User: The target is a phosphopantetheine-binding protein from Frankiaceae.

Target sequence: MTADDDQTSAVLTEINSLINEIVQKYGSPPVDVTMDTLFHSELELESIDLVTLGVMLAARYGDQVSMAEFLSDKDLADVIGLRVGQVVDYVVSRLDVATAVD

Starting nanobody, numbered sequentially along the chain: EVQLVESGGGLVQPGRSLTLSCAASGFTVSTANMGWYRQAPGKQRELVAAIIKGLEVYADSVKGRFTISRDNAKNSIYLQMNSLRPEDTALYYCAKIDYGFDSSGKFGYYDYWGQGTQVTVSS

Folding the sequences together gives this model.
Amino acid sequence: MTADDDQTSAVLTEINSLINEIVQKYGSPPVDVTMDTLFHSELELESIDLVTLGVMLAARYGDQVSMAEFLSDKDLADVIGLRVGQVVDYVVSRLDVATAVD
Amino acid sequence: EVQLVESGGGLVQPGRSLTLSCAASGFTVSTANMGWYRQAPGKQRELVAAIIKGLEVYADSVKGRFTISRDNAKNSIYLQMNSLRPEDTALYYCAKIDYGFDSSGKFGYYDYWGQGTQVTVSS
């Protein structure tokens, strides 16, 4: 298992946990997400839930992870088709920048 | 016109408590997504607490110590800060969290911010 695979898996696990905080508040059963899971059609999450997730991600990882920046180039169709893996990859990319060589 | 006015900041000793207030005008707090952010010198602004669609979100560093709340009759939100630490020293901002699609059709956040209230926890 490579360092990139470990980091991607760790971020996916964290995002799954955050998604479960959201769905449990709505009274829904816990979910297990994958990189291919669709936010809208599979998790039945709305745009406001992406805002909530963004606030949670900033709380966990800091402002170098900004869902506002990530979503700024996406239209409605892009948002409706958003996969969990796209967010995971975005977060990983921002963490790699933060771990530049000493 | 959206306006947010923070108050309640001050100088306090470690371990003590402080309550911040945010009076809102131009919108109804009960139907809005609201939050508290802070910015320490030399650091980026960070989330402290938020209420979004009835869900309370807290930064890990403040969980169990801080509580966000609403008073709909006063159109206000509050941040109860207990067990204060020197690390909590920052300018604290109230925010109205908004979102939508801009004139180019792109999704975005549209946050409104107050001027902030200073909290200083001196050891």
């Amino acid at each position: 298992m490579t360092a990139d695979d470990d980091q991607t898996s760790a971020v996916l696990t964290e995002i799954n946990s955050l998604i479960n905080e959201i769905v449990q508040k709505y009274g829904s059963p816990p979910v297990d997400v994958t990189m291919d899971t669709l936010f809208h059609s599979e998790l039945e999450l709305e745009s406001i839930d992406l805002v909530t997730l963004g606030v949670m991600l900033a709380a966990r990882y800091g402002d170098q992870v900004s869902m506002a920046e990530f979503l700024s180039d996406k239209d409605l169709a892009d948002v409706i088709g958003l996969r969990v893996g796209q967010v995971v990859d975005y977060v990983v990319s921002r963490l790699d920048v933060a771990t530049a060589v000493d | 016109e959206v306006q947010l006015v923070e108050s309640g900041g001050g100088l306090v000793q470690p371990g003590r408590s402080l309550t911040l207030s945010c009076a809102a005008s131009g919108f109804t707090v009960s139907t809005a997504n609201m939050g508290w952010y802070r910015q320490a010198p030399g650091k980026q602004r960070e989330l402290v607490a938020a209420i979004i669609k009835g869900l309370e979100v807290y930064a890990d560093s403040v969980k169990g110590r801080f509580t966000i709340s609403r008073d709909n009759a006063k159109n206000s939100i509050y941040l109860q800060m207990n067990s204060l630490r020197p690390e909590d020293t920052a300018l604290y901002y109230c925010a109205k969290i908004d979102y939508g699609f801009d004139s180019s059709g792109k999704f975005g956040y549209y946050d409104y911010w107050g001027q902030g209230t200073q909290v200083t926890v001196s050891s």

Reply: All structures here are computer models, and the effects on binding are predicted from them, not measured.

User: Does the nanobody's F107E variant represent an improvement in binding to the target?

Reply: No, a predicted regression. In the binder's CDR3 loop, Phe107 rests against target Ser47, Leu71 and Val79, and its backbone hydrogen-bonds to that of target Lys74. With glutamate, the model finds no reliable binding arrangement. A charged group is probably costly to bury in this largely hydrophobic spot. The starting design remains the running best.

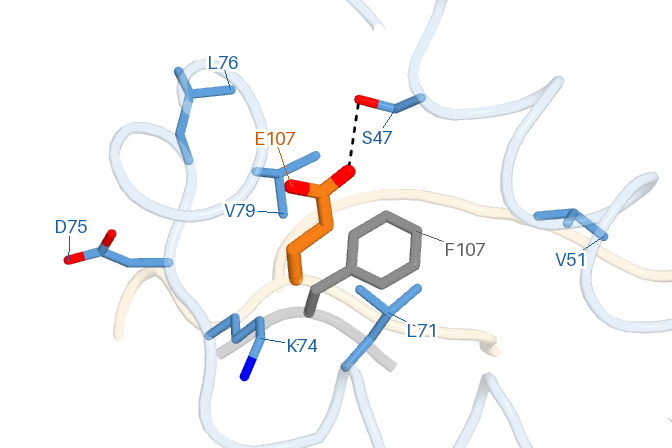
F107E near target Ser47, Leu71, Lys74 and Val79, with the old side chain gray, the new one orange and target residues blue. Dashes in these pictures mark polar contacts in a single prediction; some don't hold up in repeat predictions, and the text doesn't count them.

User: If the G105S variant were made, would it lose grip on the target?

Reply: No, its predicted grip stays about the same. Binder Gly105 only grazes target Lys74, Asp75 and Leu76, and serine does likewise, so a small side chain seems to fit without adding anything. The mutation is not kept.

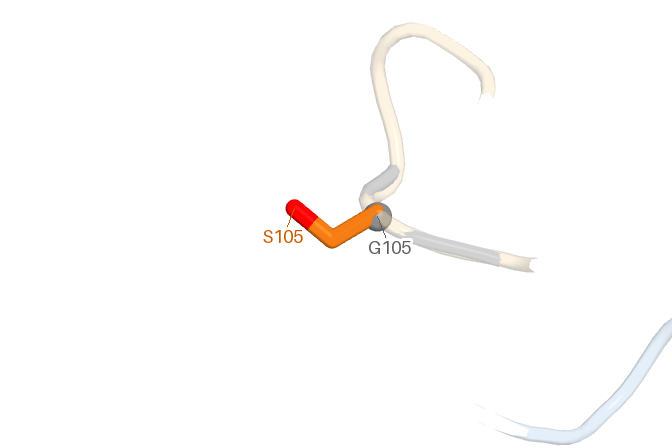
G105S, with no target residue close enough to be drawn.

User: L55V with F107Y: good idea or bad idea for binding?

Reply: Bad idea; predicted binding drops. Binder Leu55, in CDR2, lies against target Lys25 and Met56, while binder Phe107 occupies the patch around target Leu71. The variant cannot be placed with confidence. Valine may reach less far, or tyrosine's hydroxyl may suit the patch poorly, but the effects cannot be separated. Neither is kept.

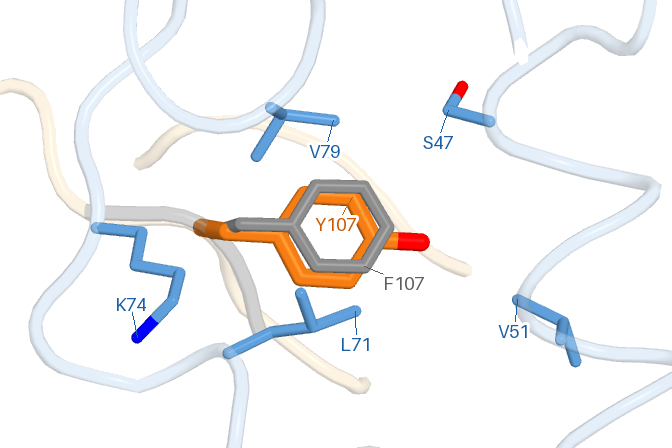
F107Y beside target Ser47, Val51, Leu71, Lys74 and Val79.

User: Does the variant with G54D and G108R improve binding?

Reply: Yes, a predicted improvement. Binder Gly108 has no consistent contact, whereas Arg108 reaches out to hydrogen-bond with the backbone of target Ser72. Binder Gly54 brushes target Lys25, and Asp54 has no stable partner. Elsewhere, binder Ile52 gains contact with target Val51, and binder Lys53 leaves target Tyr26. The new hydrogen bond is a plausible contributor, though it is not tested alone. Both mutations enter the running best.

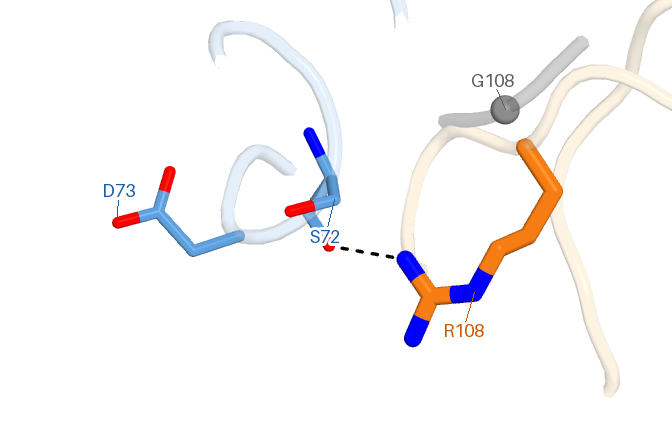
G108R beside target Ser72 and Asp73.

User: Would the F107L variant lose grip on the target?

Reply: Yes, its grip is expected to loosen. Binder Leu107 still meets target Leu71 but lacks phenylalanine's backbone hydrogen bond with target Lys74. Binder Ile52 also loses target Ile48 and Val51, and binder Phe101 loses target Val79. Being hydrophobic is apparently not enough: the flat ring may help seat the surrounding interface. Phenylalanine stays.

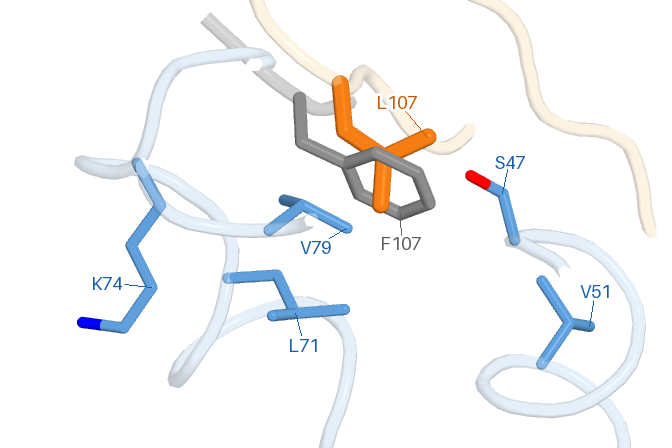
F107L among target Ser47, Val51, Leu71, Lys74 and Val79.

User: L55D plus R108T: good or bad for binding?

Reply: Bad; computed binding falls. In the running best, binder Leu55 leans on target Lys25 and binder Arg108 bonds to target Ser72. The variant yields no trustworthy complex. Aspartate may be a poor substitute for leucine along the lysine's hydrocarbon stem, and threonine may be too short to replace arginine. Both mutations are dropped.

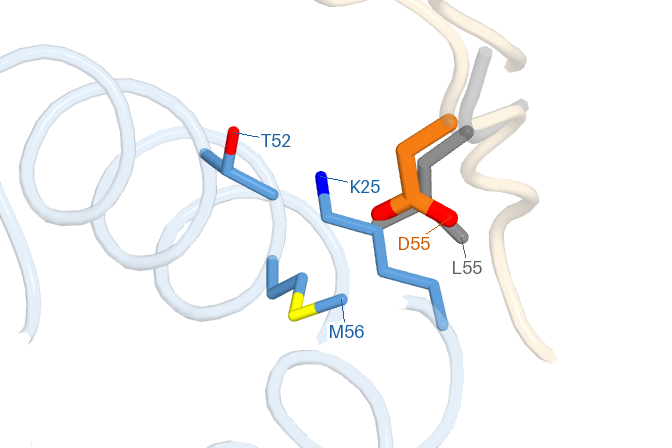
L55D near target Lys25, Thr52 and Met56.

User: Is the F107I variant an improvement in binding?

Reply: No, the model predicts a regression. Binder Phe107 contacts target Leu71 and bonds to the backbone of target Lys74, while the isoleucine variant has no dependable placement. Isoleucine branches close to the backbone and probably cannot reproduce the ring's shape or reach. The running best is unchanged.

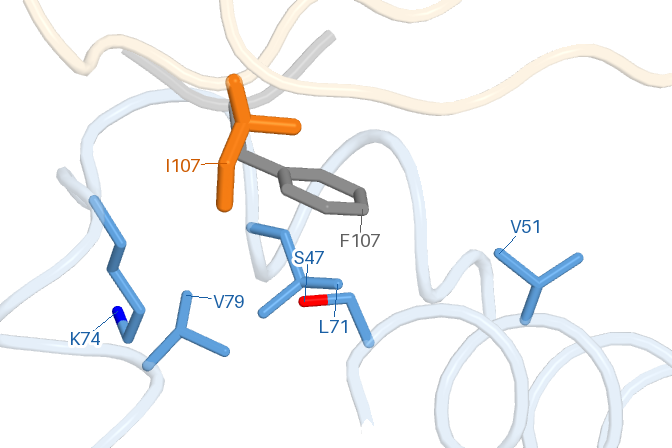
F107I with target Ser47, Val51, Leu71, Lys74 and Val79.

User: If F107D and Y109F were made together, would the binder lose grip?

Reply: Yes, its predicted grip would loosen greatly. Binder Phe107 sits against target Leu71, and binder Tyr109 against target Val51 and Ala68; the variant's contacts are too uncertain to read. A buried charge at binder position 107 is a likely problem, as with F107E, but the effect of removing the tyrosine hydroxyl is unknown. Neither carries forward.

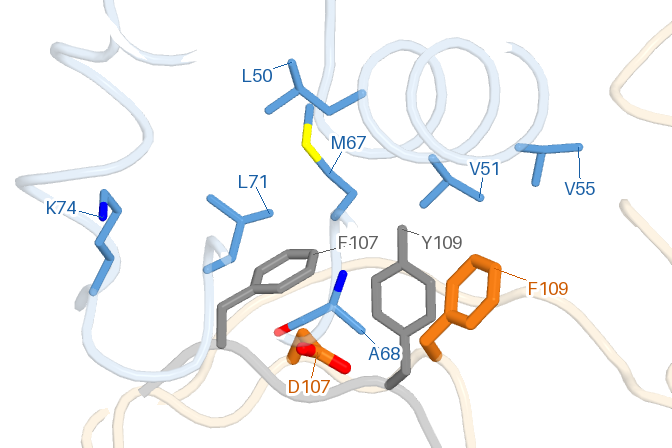
F107D and Y109F near target Val51, Met67, Ala68, Leu71 and Lys74.

User: Y58R, F101V, F107I and Y109N together: good idea or bad idea?

Reply: Bad idea; predicted binding drops sharply. Binder Phe101 covers target Asp75, Leu76 and Val79, and replacing it along with binder Phe107 and Tyr109 strips much of the aromatic surface from CDR3. Binder Tyr58 only skims target Ala59. No convincing complex emerges, plausibly because so much packing surface goes at once. The whole set is discarded.

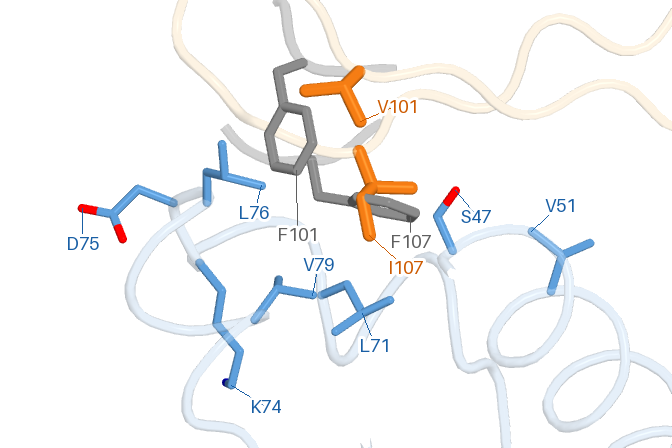
F107I and F101V near target Leu71, Lys74, Asp75, Leu76 and Val79.

User: Does the variant with I52V and Y109I represent an improvement?

Reply: Yes, a large predicted improvement. Binder Val52 keeps isoleucine's contacts with target Ile48, Thr52 and Val55, giving up target Val51. Binder Ile109 keeps tyrosine's contacts with target Val51 and Ala68 and adds target Met67. Binder Phe107 regains target Ser47 and Val79, and binder Lys53 regains target Tyr26, although binder Lys106 loses its hydrogen bond to the backbone of target Asp73.

Compact aliphatic side chains may let the binder settle better against these hydrophobic helices. Neither mutation can take sole credit, and both join the running best.

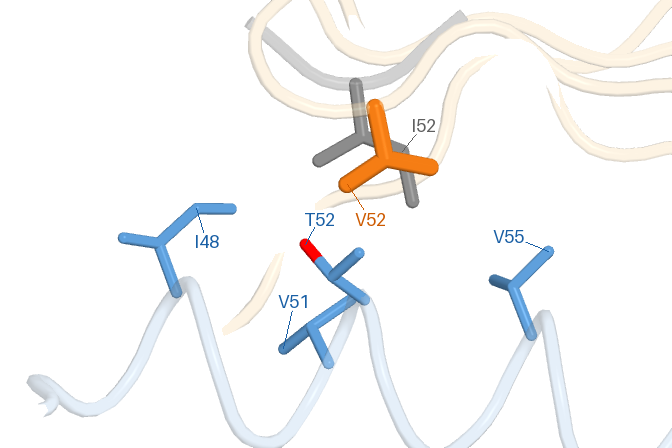
I52V beside target Ile48, Val51, Thr52 and Val55.

User: Would a variant with A50I, V57F, F101H and I109Y lose grip?

Reply: Yes, its modelled grip would be far looser. Binder Ala50 just reaches target Val55, binder Val57 lies on target Val55 and Met56, and binder Ile109 meets target Val51, Met67 and Ala68. Enlarging all three could crowd the helices, while histidine at binder position 101 offers target Leu76 and Val79 a more polar ring. Without a reliable structure for the variant, these remain guesses. None is kept.

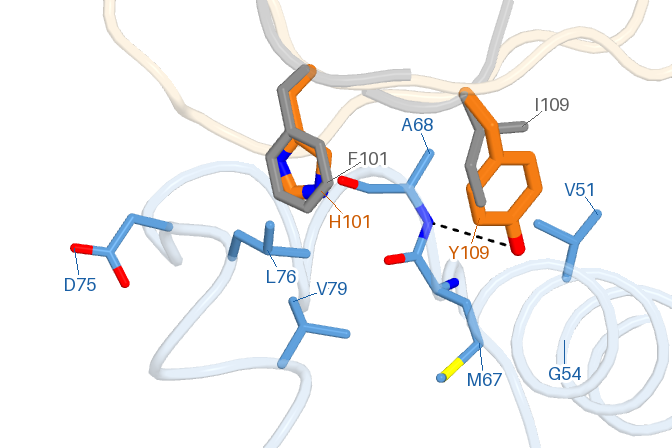
I109Y and F101H near target Val51, Met67, Ala68, Leu76 and Val79.

User: D111Y: good idea or bad idea for binding?

Reply: Good idea, predicted affinity rises. Neither aspartate nor tyrosine at this binder CDR3 position makes a lasting contact with the target, so the contacts do not explain the gain. D111Y becomes part of the running best.

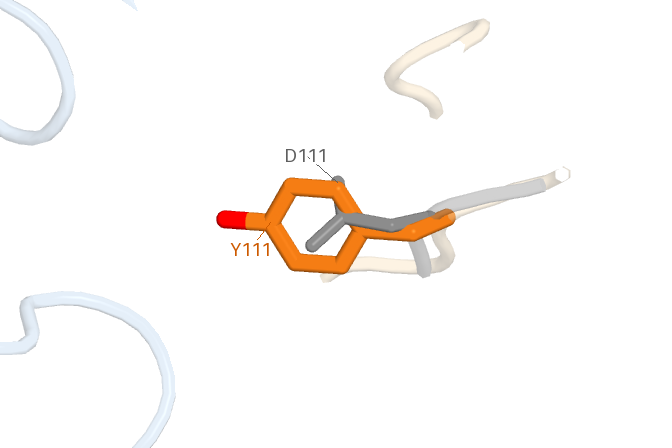
D111Y, with no target residue near enough to be shown.

User: Does combining N33S, K53A, D54G and Y58V improve binding?

Reply: Yes, a computed improvement. Binder Lys53 gives up its contacts with target Tyr26 and Ile48 and its salt bridge to target Asp49. Binder Ala53 instead makes a backbone hydrogen bond to target Lys25, a role that binder Asp54 has in the preceding design. Binder positions 33 and 58 remain marginal, near target Ile48 and Ala59 respectively.

In the binder's framework, Leu47 gains target Ala58, while binder Asp60 meets target Arg60 and forms a backbone hydrogen bond with target Ala59. A slimmer CDR2 may let the framework come closer, though no single mutation is isolated. All four carry forward.

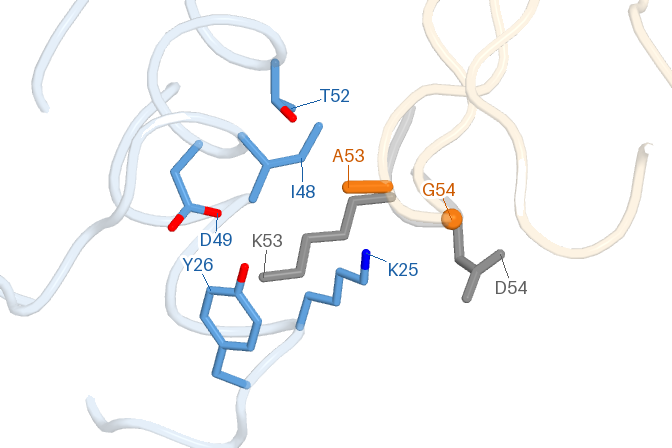
K53A and D54G near target Lys25, Tyr26, Ile48, Asp49 and Thr52.

User: If the R108K variant were made, would it lose grip?

Reply: No, its grip is predicted to stay about the same. Binder Arg108 touches target Ser72 and hydrogen-bonds to its backbone, whereas lysine holds no persistent contact. That bond therefore looks dispensable here, at least with another long, positive side chain in place. The running best keeps arginine.

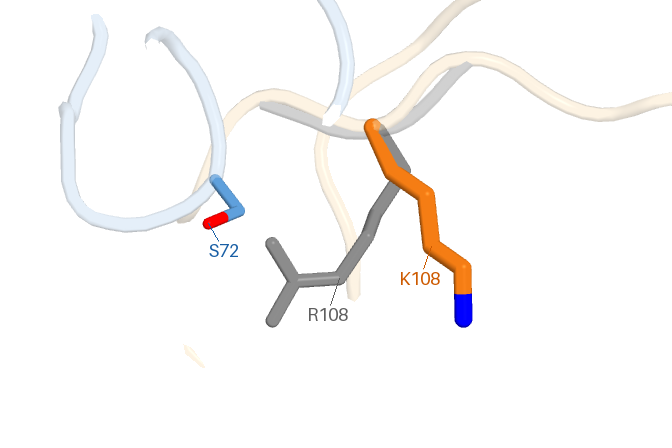
R108K beside target Ser72.

User: S33N, G54D, V58Y and Y99G: good or bad for binding?

Reply: Bad; predicted binding falls steeply. Binder Tyr99 presses against target Ser47, Ile48 and Val51, while glycine hardly reaches the last two. The backbone hydrogen bonds from binder Ala53 to target Lys25 and from binder Asp60 to target Ala59 also disappear, despite some new packing elsewhere. The other three mutations restore earlier residues that make little contact here. The missing ring is thus a likely cause, although those reversals may share the cost. The variant is set aside.

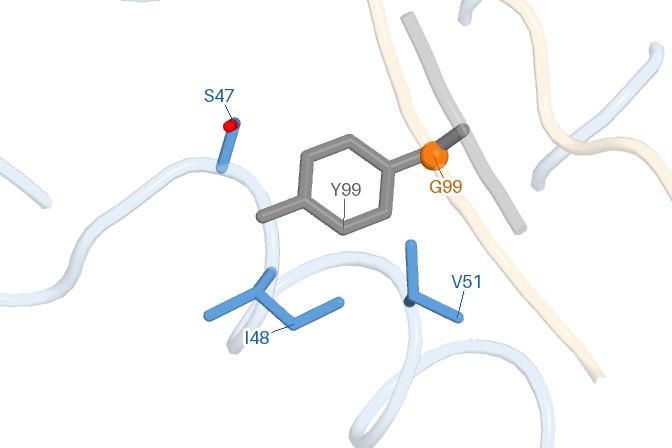
Y99G beside target Ser47, Ile48 and Val51.

User: Is the variant with V52L, A53K, K106G and R108G an improvement?

Reply: No, a large predicted regression. Binder Leu52 touches target Thr52 and Val55 just as valine does, and binder Lys53 trades alanine's backbone bond to target Lys25 for contact with target Ile48. The glycines lose the contacts of binder Lys106 with target Asp73 and binder Arg108 with target Ser72. They may also make the loop too flexible around binder Phe107, which slips off target Val51. The blame cannot be divided, and nothing is kept.

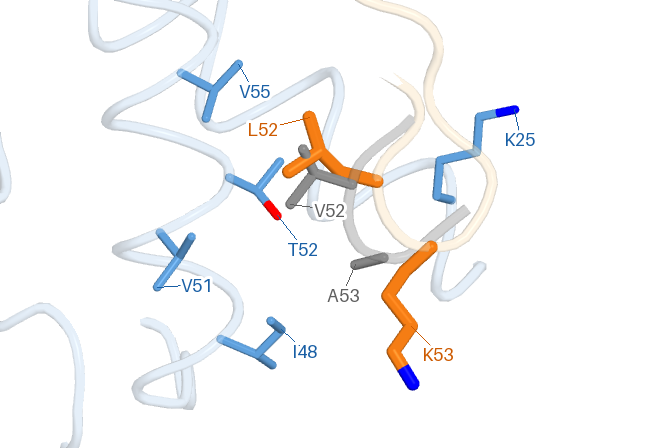
V52L and A53K near target Lys25, Ile48, Val51, Thr52 and Val55.

User: Would the G105K variant lose grip on the target?

Reply: No, its computed grip is essentially unchanged. Like glycine and serine, binder Lys105 only skirts target Lys74, Asp75 and Leu76, forming no salt bridge with the aspartate. The side chain probably points toward solvent. Glycine stays.

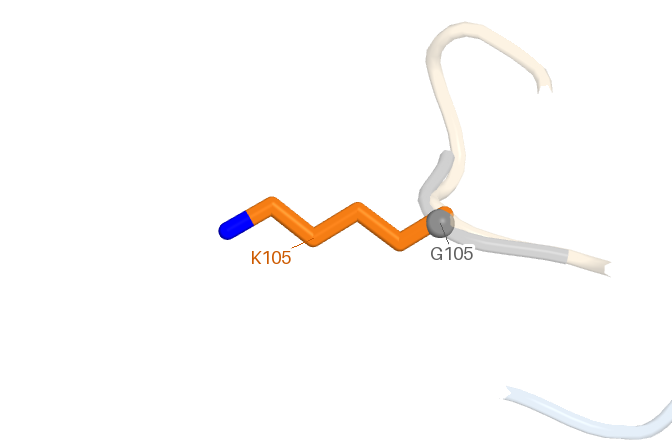
G105K, with no target residue within drawing distance.

User: A53K with F107V: good idea or bad idea?

Reply: Bad idea; binding is expected to drop a long way. Binder Val107 retains target Leu71 and the backbone bond with target Lys74, but loses the ring's contacts with target Ser47, Val51 and Val79. Binder Phe101 also comes away from target Asp75 and Val79. Binder Lys53 meets target Ile48, and the backbone bond to target Lys25 passes to binder Gly54. Valine seems too small for the patch, though the lysine may cost something too. Neither is adopted.

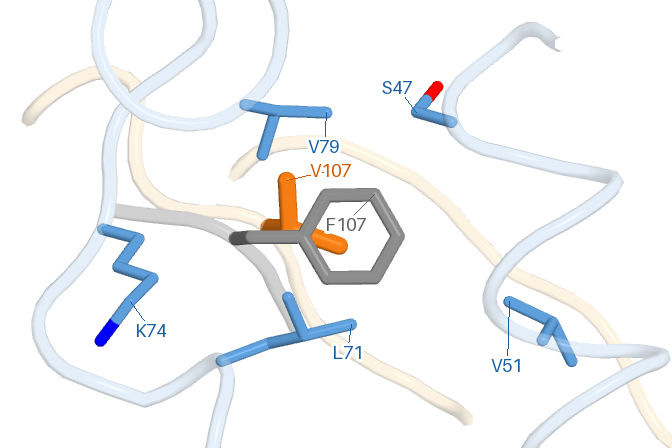
F107V among target Ser47, Val51, Leu71, Lys74 and Val79.

User: Does the variant with V52T and V57P improve binding?

Reply: No; predicted binding is neither better nor worse. Threonine at binder position 52 preserves valine's packing on target Thr52 and Val55 and adds a hydrogen bond to the target's threonine. Binder Pro57 covers target Val55 and Met56 as valine does, and the bond to target Lys25 shifts from binder Ala53 to Gly54. Similar sizes probably preserve the fit, and the added hydrogen bond may merely replace one to water. The running best stands.

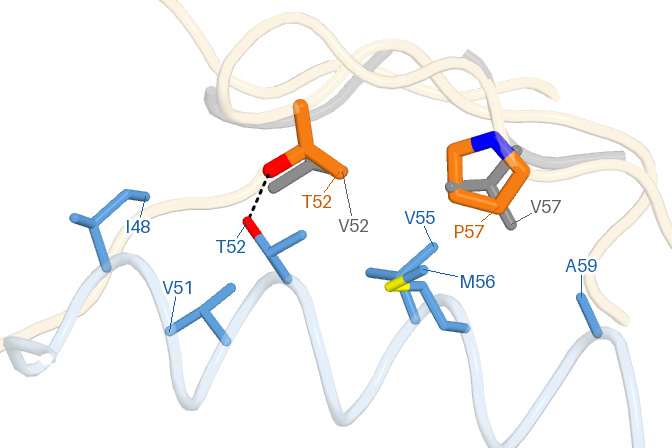
V52T and V57P near target Ile48, Thr52, Val55 and Met56.

User: Which design is best overall?

Reply: The one carrying N33S, I52V, K53A, Y58V, G108R, Y109I and D111Y, with binder position 54 back at glycine. It is predicted to bind far better than the start, and its interface is modelled with confidence.

Final sequence: EVQLVESGGGLVQPGRSLTLSCAASGFTVSTASMGWYRQAPGKQRELVAAIVAGLEVVADSVKGRFTISRDNAKNSIYLQMNSLRPEDTALYYCAKIDYGFDSSGKFRIYYYWGQGTQVTVSS

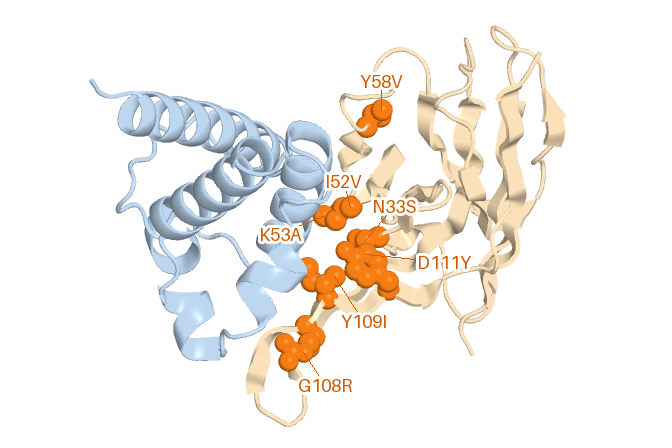
The whole final complex, with the target pale blue, the binder pale orange and side chains that differ from the start as orange spheres.

User: What does this target want from a binder?

Reply: The predictions favor a close hydrophobic fit to its helices, led by aromatic residues in CDR3. Binder Phe107 has the strongest support: it spans target Ser47, Val51, Leu71 and Val79 and bonds to the backbone of target Lys74, and every variant replacing it fares worse. Binder Tyr99, on target Ile48 and Val51, and binder Phe101, on target Leu76 and Val79, also appear important, although they change only alongside other mutations.

Around those rings, the favored side chains are compact: binder Val52 and Val57, or residues of similar size, against target Val55, and binder Ile109 against target Val51 and Ala68. Binder Leu47 extends this surface from the framework. At the rim, the best design pairs binder Ala53 with target Lys25, binder Asp60 with target Arg60 through a salt bridge, and binder Lys106 with target Asp73. Binder position 108 accepts arginine or lysine, position 105 tolerates serine or lysine, and tyrosine is favored at 111 for reasons the contacts leave open.

The predictions argue against acidic or aliphatic replacements for binder Phe107. Less certainly, because the evidence comes from combined mutations, they also disfavor removing the rings at binder positions 99 and 101, adding bulk against target Val55, and flanking binder Phe107 with glycines.